# Reading a minibinder interface on a SET domain-containing protein

The target is a SET domain-containing protein from Clupeocephala, possibly a single domain of it: MEMSATRPQRAKRNAKQDAAYYCSLGKDKEGFEAKYIDSFKGRGVFSCRPFEKGDFLFEYRGEVITKKEQENRERIYHNALKVFMFDFQFNGQQLCVDAAREDGSLGRLVNDDEVNPNSKIKVTRVDGRPHLCLFAIKDIGSGEEITYNYGNSDWPWRSKVVI

The starting design is a helical minibinder of 92 residues: MSEEEKKELAEKLKKFIEELRKAREKGEEVEEPPMPKELLVLAYLTVDNGIELTDEEIEKVIKAMAKDEPEPADSPMNIVFAIIEKKKKEKQ

This is the structural model for those sequences.
């Protein structure tokens, strides 16, 4: 996906430039906080200011590994680690970001919302390497929890009966 | 997180670990209680790797989960991995 190359038309970086900058630094931009929610969800990530649809939020940062290494880690420890792993394709190769070990980043703390998420993870090329980046899919208000849809798995916290 | 909430979550985790261990012994499935994903992972890793946690280790994980800005060394999953790796070395 190609972002606009026109820099003089904006007061701030566009979403693609913003993502590339923070992925290269290996740091999350300001404007978010991790907070304890409750004994069911644990921690989550909340916006400290408004964001617009299409804005870059932060990276789902972790160790990029092959499918084979992912399977090895699940076998050595436990397949429950899947909750911290995000499978993707890059250049025809099956890869995974393993975020099970915490590195102080926000992406791995973002909770699932099957019904009404406000963000989506996209594979973003930065300096020839794959990064998983969260982008807003709707306007996000200050104090709003950041969420994305974890995918089609039957995650244990998802209700199928009510609401 | 209040001290009461920490104590309640610790008891919830200990109860789930015990129920999971019993279910494994009987070859039965267990219903997952509503709790943070880090604690569910800890329980599975602990039981299915034959590890027993101390109250101090459980308290340490829960205390780290109460932090608003986790640091690498104090993060719940890193604490979980450290506990598992240490216990596995002691079993060699």
């Amino acid at each position: 996906m190609e972002m606009s190359a026109t820099r003089p038309q904006r007061a701030k970086r566009n979403a693609k430039q913003d993502a590339a900058y923070y992925c290269s630094l290996g740091k999350d931009k300001e404007g978010f906080e991790a907070k304890y929610i409750d004994s069911f969800k644990g921690r989550g990530v909340f916006s400290c200011r408004p964001f617009e649809k299409g804005d870059f939020l932060f990276e789902y940062r972790g160790e990029v590994i092959t499918k084979k290494e992912q399977e090895n880690r699940e076998r050595i420890y436990h397949n429950a680690l899947k909750v911290f792993m995000f499978d993707f394709q890059f250049n025809g190769q099956q890869l995974c970001v393993d975020a099970a070990r915490e590195d102080g980043s926000l992406g791995r703390l973002v909770n699932d919302d099957e019904v009404n998420p406000n963000s989506k993870i996209k594979v973003t090329r930065v300096d020839g390497r794959p990064h998983l980046c969260l982008f807003a899919i709707k306007d996000i208000g200050s104090g709003e929890e950041i969420t994305y849809n974890y995918g089609n798995s039957d995650w244990p916290w998802r209700s199928k009966v009510v609401i | 997180m209040s001290e009461e909430e920490k104590k309640e979550l610790a008891e919830k985790l200990k109860k789930f670990i015990e129920e999971l261990r019993k279910a494994r012994e009987k070859g039965e499935e267990v219903e997952e209680p509503p709790m943070p994903k880090e604690l569910l992972v800890l329980a599975y890793l602990t039981v299915d790797n034959g590890i027993e946690l101390t109250d101090e280790e459980i308290e340490k994980v829960i205390k780290a989960m109460a932090k608003d800005e986790p640091e690498p060394a104090d993060s719940p999953m890193n604490i979980v991995f450290a506990i598992i790796e240490k216990k596995k070395k002691e079993k060699q």

The site on the target has a largely hydrophobic helical patch (Tyr77, Ala80, Leu81, Val83 and Phe84), with His78 alongside. It also takes in the stretch from Tyr36 to Arg43, a charged loop from Ala100 to Gly104, and Pro156 and Trp157. The binder meets these mainly with its second and fourth helices and the loops leading into them.

Every structure and outcome here is a computed prediction, and none is an experimental measurement. Each round makes substitutions in the binder and is compared with the reference, the best design up to that point.

## Round 1

What does Asp48Glu do in the binder's second helix?

It makes the design far superior by the score, and Glu48 is carried into the new reference. Asp48 both touches and hydrogen bonds to target His78, whereas the longer glutamate keeps only the packing. Binder Asn49 also loses its bond to the backbone of target Tyr77. Elsewhere, binder Asp68 and Glu69 gain hydrogen bonds to the target backbone at Tyr36 and Ala34. The local contacts do not explain the gain, which may reflect a shift in how the binder sits.

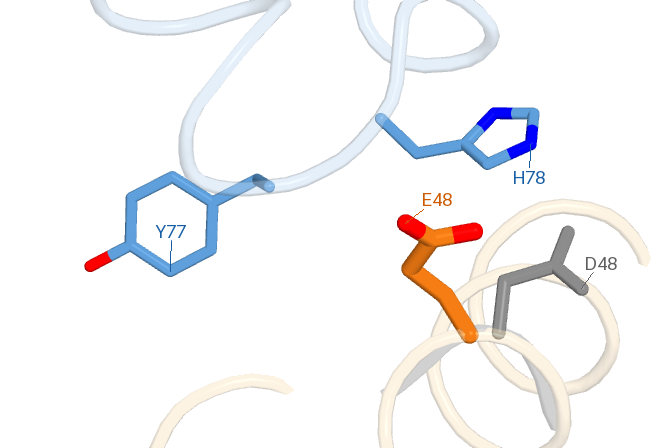
Asp48Glu is shown with the old side chain in gray, the new one in orange, and target Tyr77 and His78 in blue. Here and below, any dashes link polar atoms that lie close in one sampled model; the text goes by what most predictions agree on, which may be fewer bonds.

## Round 2

How do the loop substitutions Pro34Leu and Asp68Glu fare?

They are predicted to be tolerated, with no real gain, so the reference stays. Leu34 keeps proline's contact with target Phe40 and also reaches Trp157. Glu68 gives up aspartate's contacts with target Lys35 and the Tyr36 backbone, and only grazes Ala34. The two effects may cancel, or both may be small.

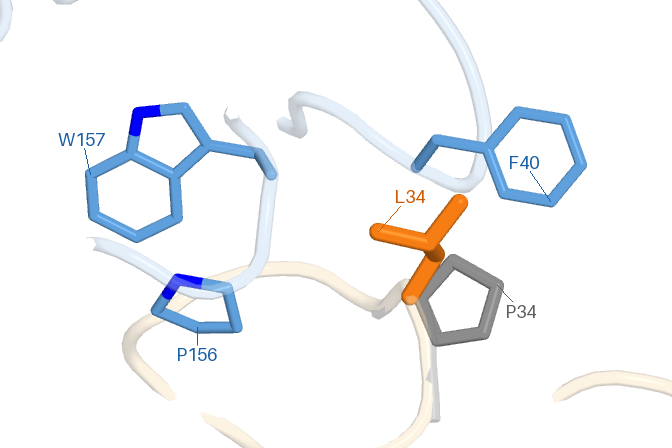
Pro34Leu is shown with target Phe40, Pro156 and Trp157.

## Round 3

What follows from Glu32Pro with Glu69Lys, both in loops?

The design is about level with the reference and is not kept. Pro32 rests against target Pro156, as the glutamate does. Lys69 has no lasting contact, so the hydrogen bond to the backbone of target Ala34 disappears. That bond seems dispensable, at least in this pairing.

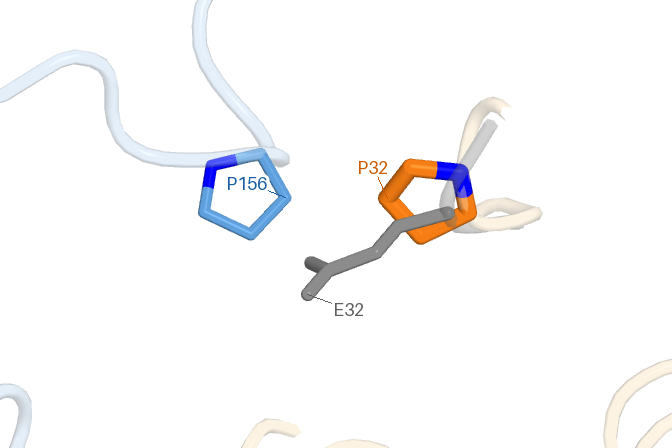
Glu32Pro is shown with target Pro156.

## Round 4

What happens with Leu9Lys in the first helix and Ser75Gly just before the fourth?

The pair is predicted to be very damaging. Lys9 retains leucine's contact with target Ser39 and adds a hydrogen bond to Tyr36, while Gly75 loses most of serine's contact with target Glu102. A charge in place of a hydrophobic side chain could be costly, as could a more flexible loop, but this round cannot separate them.

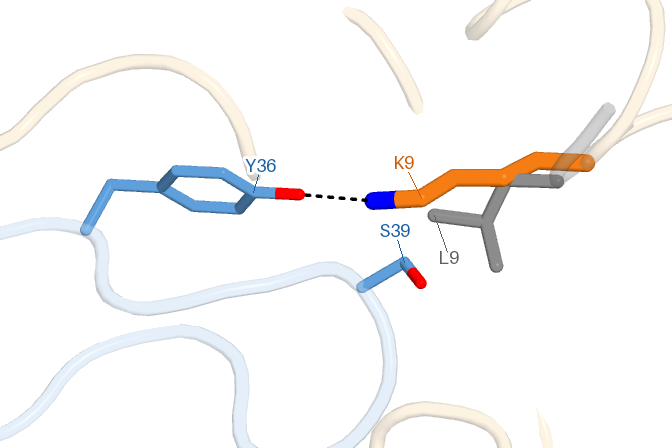
Leu9Lys is shown with target Tyr36 and Ser39.

## Round 5

How does the fourth helix take Phe81Tyr and Glu85Ile?

The result is far inferior by the score. Binder Phe81 nestles among target Tyr77, Leu81, Ala100 and Arg101, and tyrosine keeps only Leu81 and Ala100. Isoleucine cannot replace the hydrogen bond from binder Glu85 to target Tyr77. Both positions thus let go of the same target ring, a plausible reason for the drop.

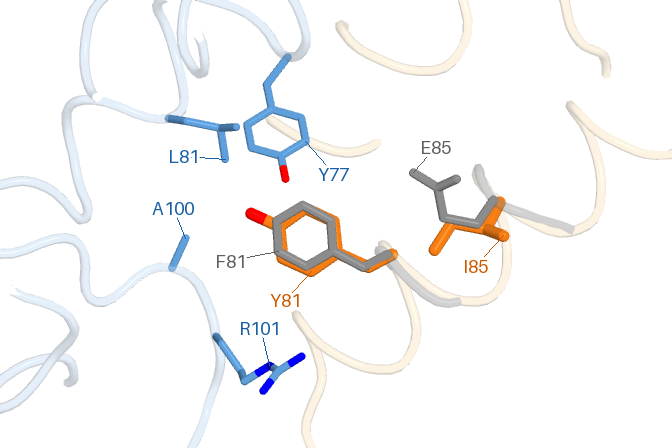
Phe81Tyr and Glu85Ile are shown with target Tyr77, Leu81, Ala100 and Arg101.

## Round 6

What is the effect of Phe81Gln alone?

It is predicted to be severely damaging. Of the target residues around the phenylalanine, glutamine merely brushes Ala100. Binder Leu45 and Glu85 also lose their hold on target Tyr77. This pocket appears to need a broad nonpolar ring, which a flexible polar amide imitates poorly.

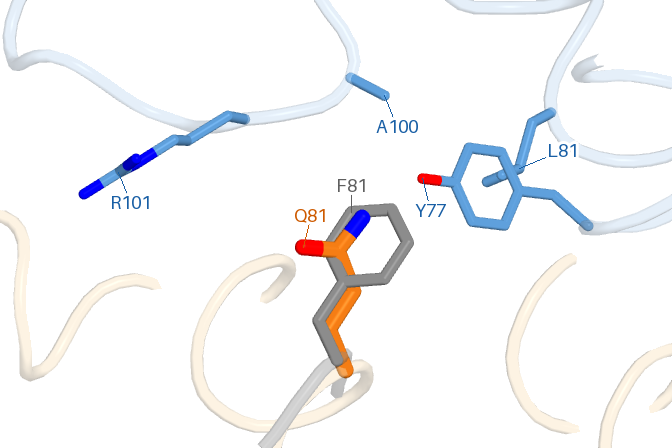
Phe81Gln is shown with target Tyr77, Leu81, Ala100 and Arg101.

## Round 7

Where does Pro72Leu with Phe81Tyr leave the design?

By the score, it is far inferior to the reference. There, the binder's loop residue Pro72 lies against target Asp103 and its Phe81 fills the pocket. The variant cannot be placed reliably, so its contacts are unknown. Both designs with Tyr81 fare badly, hinting that the added hydroxyl is unwelcome, though neither tests it alone.

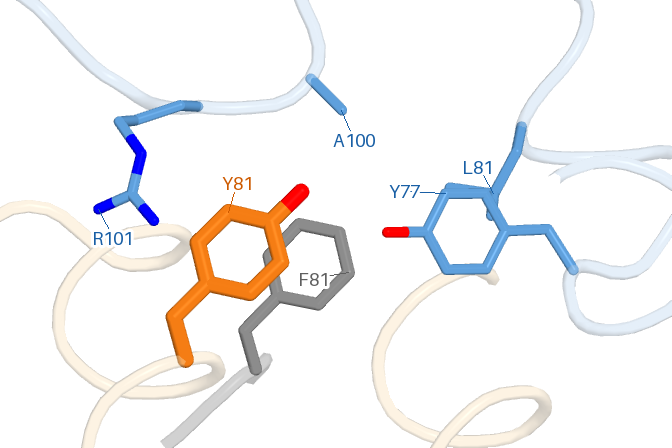
Phe81Tyr is shown with target Tyr77, Leu81, Ala100 and Arg101.

## Round 8

What does the loop substitution Glu69Trp bring?

It is predicted to do heavy damage. Glu69 touches target Ala34 and bonds to its backbone, but with tryptophan no dependable arrangement of the complex emerges. Since lysine loses that bond in round 3 without evident cost, the bulky indole is a likelier cause than the missing bond.

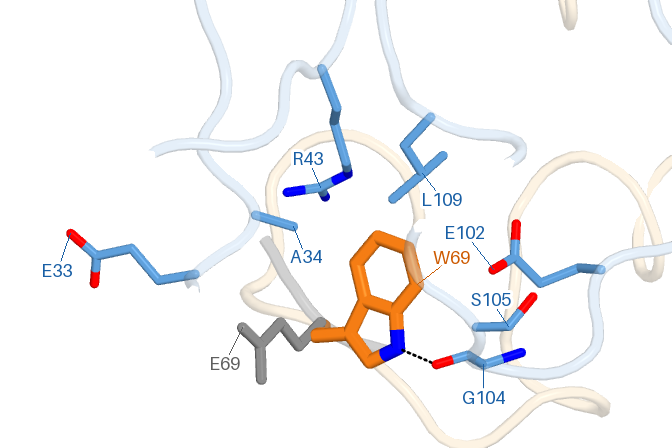
Glu69Trp is shown with target residues including Ala34, Arg43 and Glu102.

## Round 9

How does Ala66Asn fare in the third helix?

It is inferior by the score. Ala66 only skims target Tyr36, and asparagine finds no stable partner, so the contacts explain little. Asparagine's weaker tendency to form a helix may contribute.

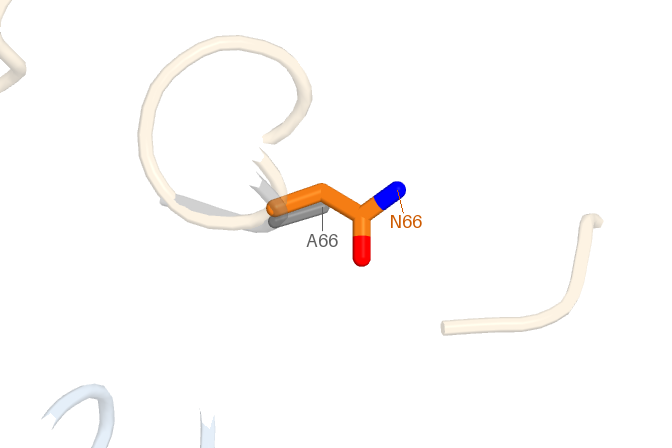
Ala66Asn is shown, with no target residue near enough to draw.

## Round 10

What comes of Lys37Met and Val41Ile in the second helix?

Together they are predicted to be highly damaging. Lys37 lies along target Val83, Phe84 and Trp157, and methionine drops the Phe84 contact. Val41 sits on target Ala80, while the larger isoleucine meets Leu81 and Phe84 instead. Added hydrophobicity seems no substitute for the original fit, although neither substitution can be blamed individually.

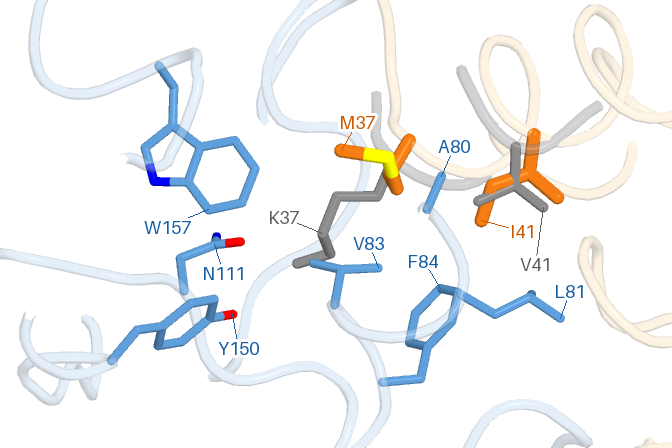
Lys37Met and Val41Ile are shown with target residues including Ala80, Leu81, Val83, Phe84 and Trp157.

## Round 11

What does Val41His do by itself?

The design comes out far inferior by the score. Histidine keeps valine's contact with target Ala80, adds Leu81 and Phe84, and hydrogen bonds to the backbone of Ala80 and Leu81. However, binder Phe81 loses target Leu81, and binder Glu85 loses its bond to target Tyr77. A larger residue here may gain contacts at its neighbors' expense.

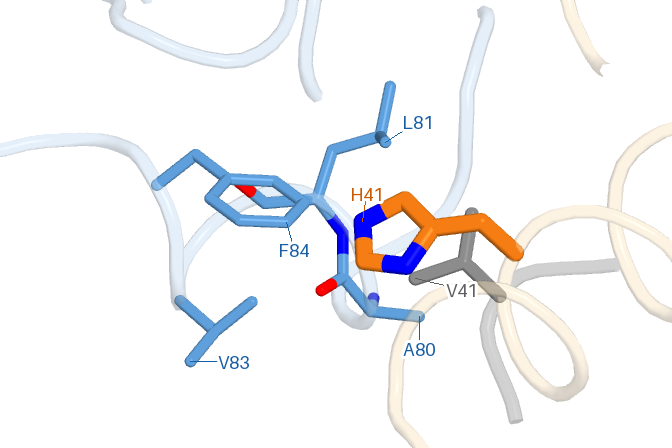
Val41His is shown with target Ala80, Leu81, Val83 and Phe84.

## Round 12

How do Leu45Tyr in the second helix and Phe81Thr in the fourth combine?

The combination is predicted to be very damaging. In the reference, Leu45 touches target Tyr77 and His78, and binder Phe81 also leans on Tyr77. The variant's placement is too uncertain to read. A small threonine probably leaves the pocket underfilled, but the bulkier Tyr45 may share responsibility.

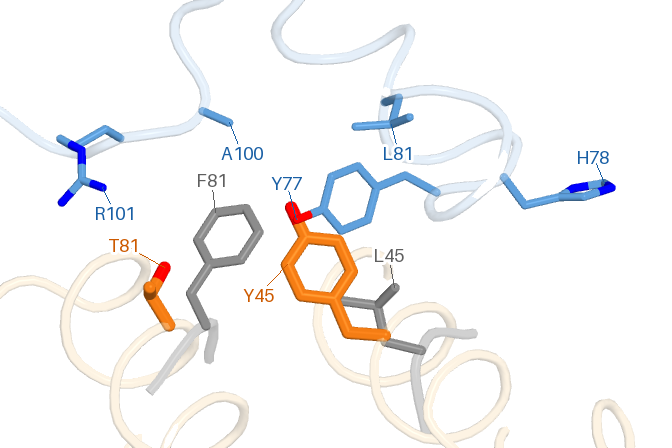
Leu45Tyr and Phe81Thr are shown with target Tyr77, His78, Leu81, Ala100 and Arg101.

## Round 13

What results from Glu38Asp in the second helix with Pro72Ala in a loop?

This design is far inferior by the score. Asp38 preserves the salt bridge to target Arg43, remains near the like-charged Glu102 and adds contact with Phe84. Ala72, like proline, touches target Asp103. These contacts do not explain the loss, though packing shifts elsewhere: binder Leu45 moves from target Tyr77 to Leu81, and binder Leu9 leaves target Ser39.

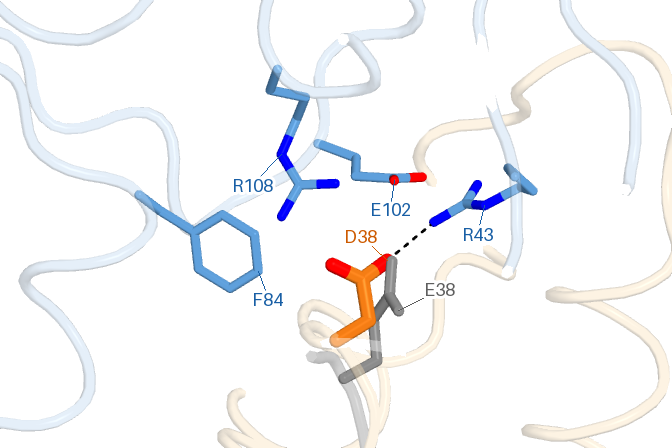
Glu38Asp is shown with target Arg43, Phe84, Glu102 and Arg108.

## Round 14

How does the design respond to Glu32Ala and Lys37Ile?

The pair is predicted to be damaging. Ala32 no longer holds target Pro156. Ile37 keeps lysine's contacts with target Val83, Phe84 and Trp157, but binder Val41 comes away from target Ala80. Either the shorter loop side chain or the branched residue in the helix could be responsible.

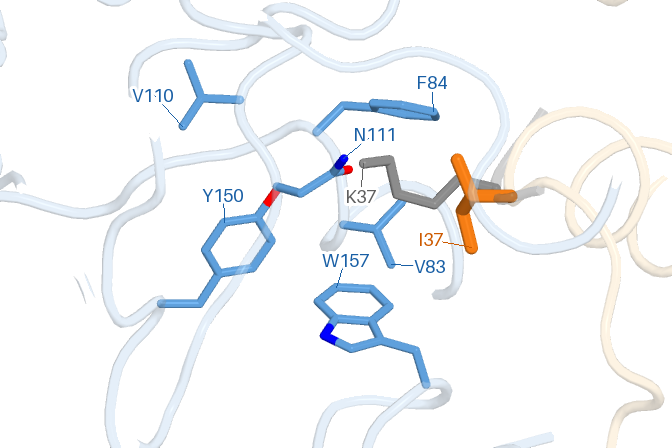
Lys37Ile is shown with target residues including Val83, Phe84, Asn111 and Trp157.

## Round 15

What happens when Glu32Pro is paired with Ser75Arg?

The pair is predicted to be advantageous, and both join Glu48 in the new reference. Pro32 maintains the contact with target Pro156. Where serine simply touches target Glu102, Arg75 lies against Glu102 and Gly104 and hydrogen bonds to the backbone of Glu102 and Asp103. The backbone bonds made by binder Asp68 and Glu69 are lost.

Arginine's long, positive side chain is well suited to backbone carbonyls in an acidic loop. The level result with Pro32 in round 3 also points toward Arg75, but no variant isolates it.

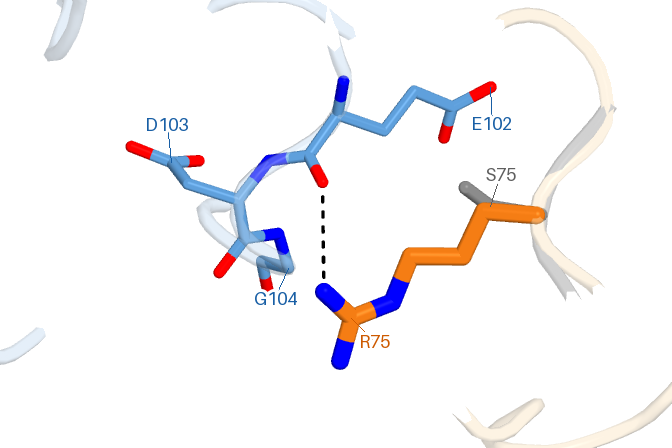
Ser75Arg is shown with target Glu102, Asp103 and Gly104.

## Round 16

What does Asn78Asp do in the fourth helix?

It leaves the design far inferior by the score. Asn78 rests on target Glu102 and hydrogen bonds to its backbone, whereas aspartate hardly makes contact. The shapes are similar, so chemistry is the likely cause: aspartate lacks the amide's hydrogen bond donor and brings negative charge to an acidic loop.

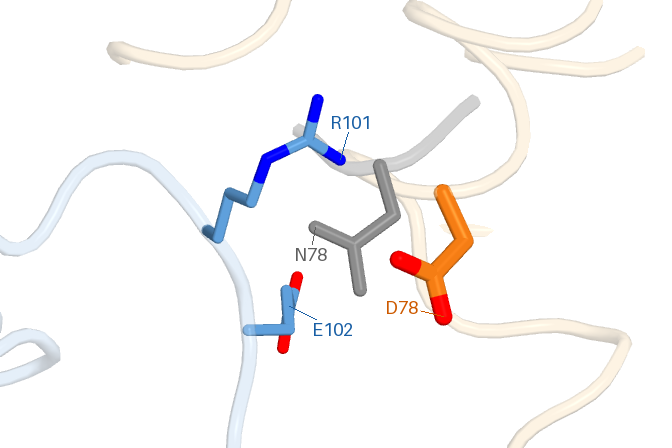
Asn78Asp is shown with target Arg101 and Glu102.

## Round 17

How does Pro36Met fare just before the second helix?

It is predicted to be tolerated, and the reference is unchanged. Methionine keeps proline's contacts with target Ser39 and Gly42 and reaches target Tyr36. Its backbone also hydrogen bonds to that of target Ser39 and Phe40. These additions bring no clear benefit, perhaps because proline's rigidity is lost.

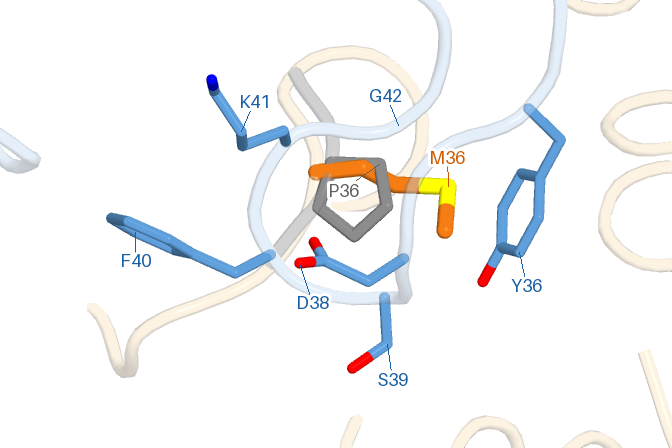
Pro36Met is shown with target residues including Tyr36, Ser39, Phe40 and Gly42.

## Round 18

What is the effect of Leu9Lys alone?

It is predicted to be strongly damaging. As in round 4, lysine keeps the contact with target Ser39 and bonds to Tyr36. Farther away, binder Arg75 loses target Asp103 and Gly104, and binder Lys37 switches its hydrogen bond from target Asn111 to Tyr150. Leucine may help seat the binder through nonpolar packing, and its loss could be enough to explain round 4.

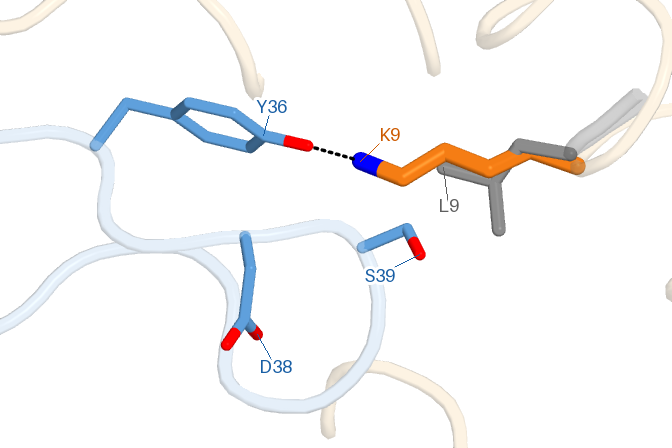
Leu9Lys is shown with target Tyr36, Asp38 and Ser39.

## The final design

The best design is that of round 15, carrying Glu32Pro, Asp48Glu and Ser75Arg. It is far superior to the start by the score, and its interface is predicted with confidence.

Its sequence is: MSEEEKKELAEKLKKFIEELRKAREKGEEVEPPPMPKELLVLAYLTVENGIELTDEEIEKVIKAMAKDEPEPADRPMNIVFAIIEKKKKEKQ

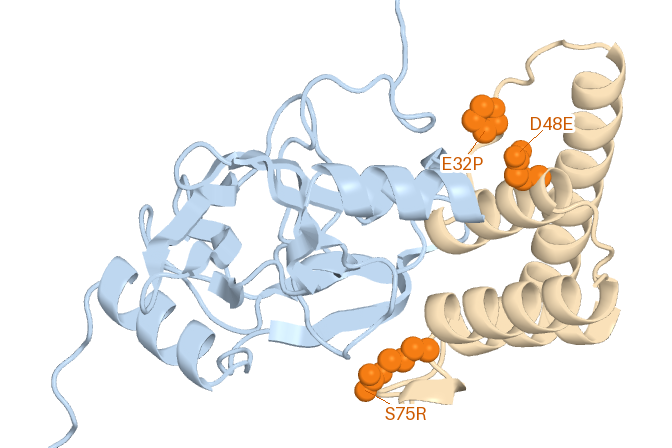
The final complex is shown with the target in pale blue, the binder in pale orange, and side chains that differ from the start as orange spheres.

## What this target wants from a binder

At the target's helical patch, the predictions favor closely fitted nonpolar side chains: phenylalanine at binder position 81, among target Tyr77, Leu81, Ala100 and Arg101, and a compact valine at 41, against target Ala80 and Phe84. Beside target His78, they prefer glutamate to aspartate at binder position 48. Binder Lys37, Leu45 and Glu85 also serve this patch and look worth keeping, though each is changed only in pairs.

At the target's acidic loop, they favor hydrogen bond donors that reach the backbone: binder Asn78 and, with less certain credit, Arg75. The best design also keeps binder Glu38 paired with target Arg43, binder Leu9 against target Ser39, and binder Pro32 against target Pro156.

In the binder, the predictions disfavor a polar replacement for Phe81, histidine at 41, aspartate at 78, lysine at 9, tryptophan at 69 and, less strongly, asparagine at 66. Extra contacts alone are a poor guide, since His41 and Lys9 both add hydrogen bonds while contacts elsewhere come apart. The predictions favor side chains that suit their own spot and leave the main packing intact.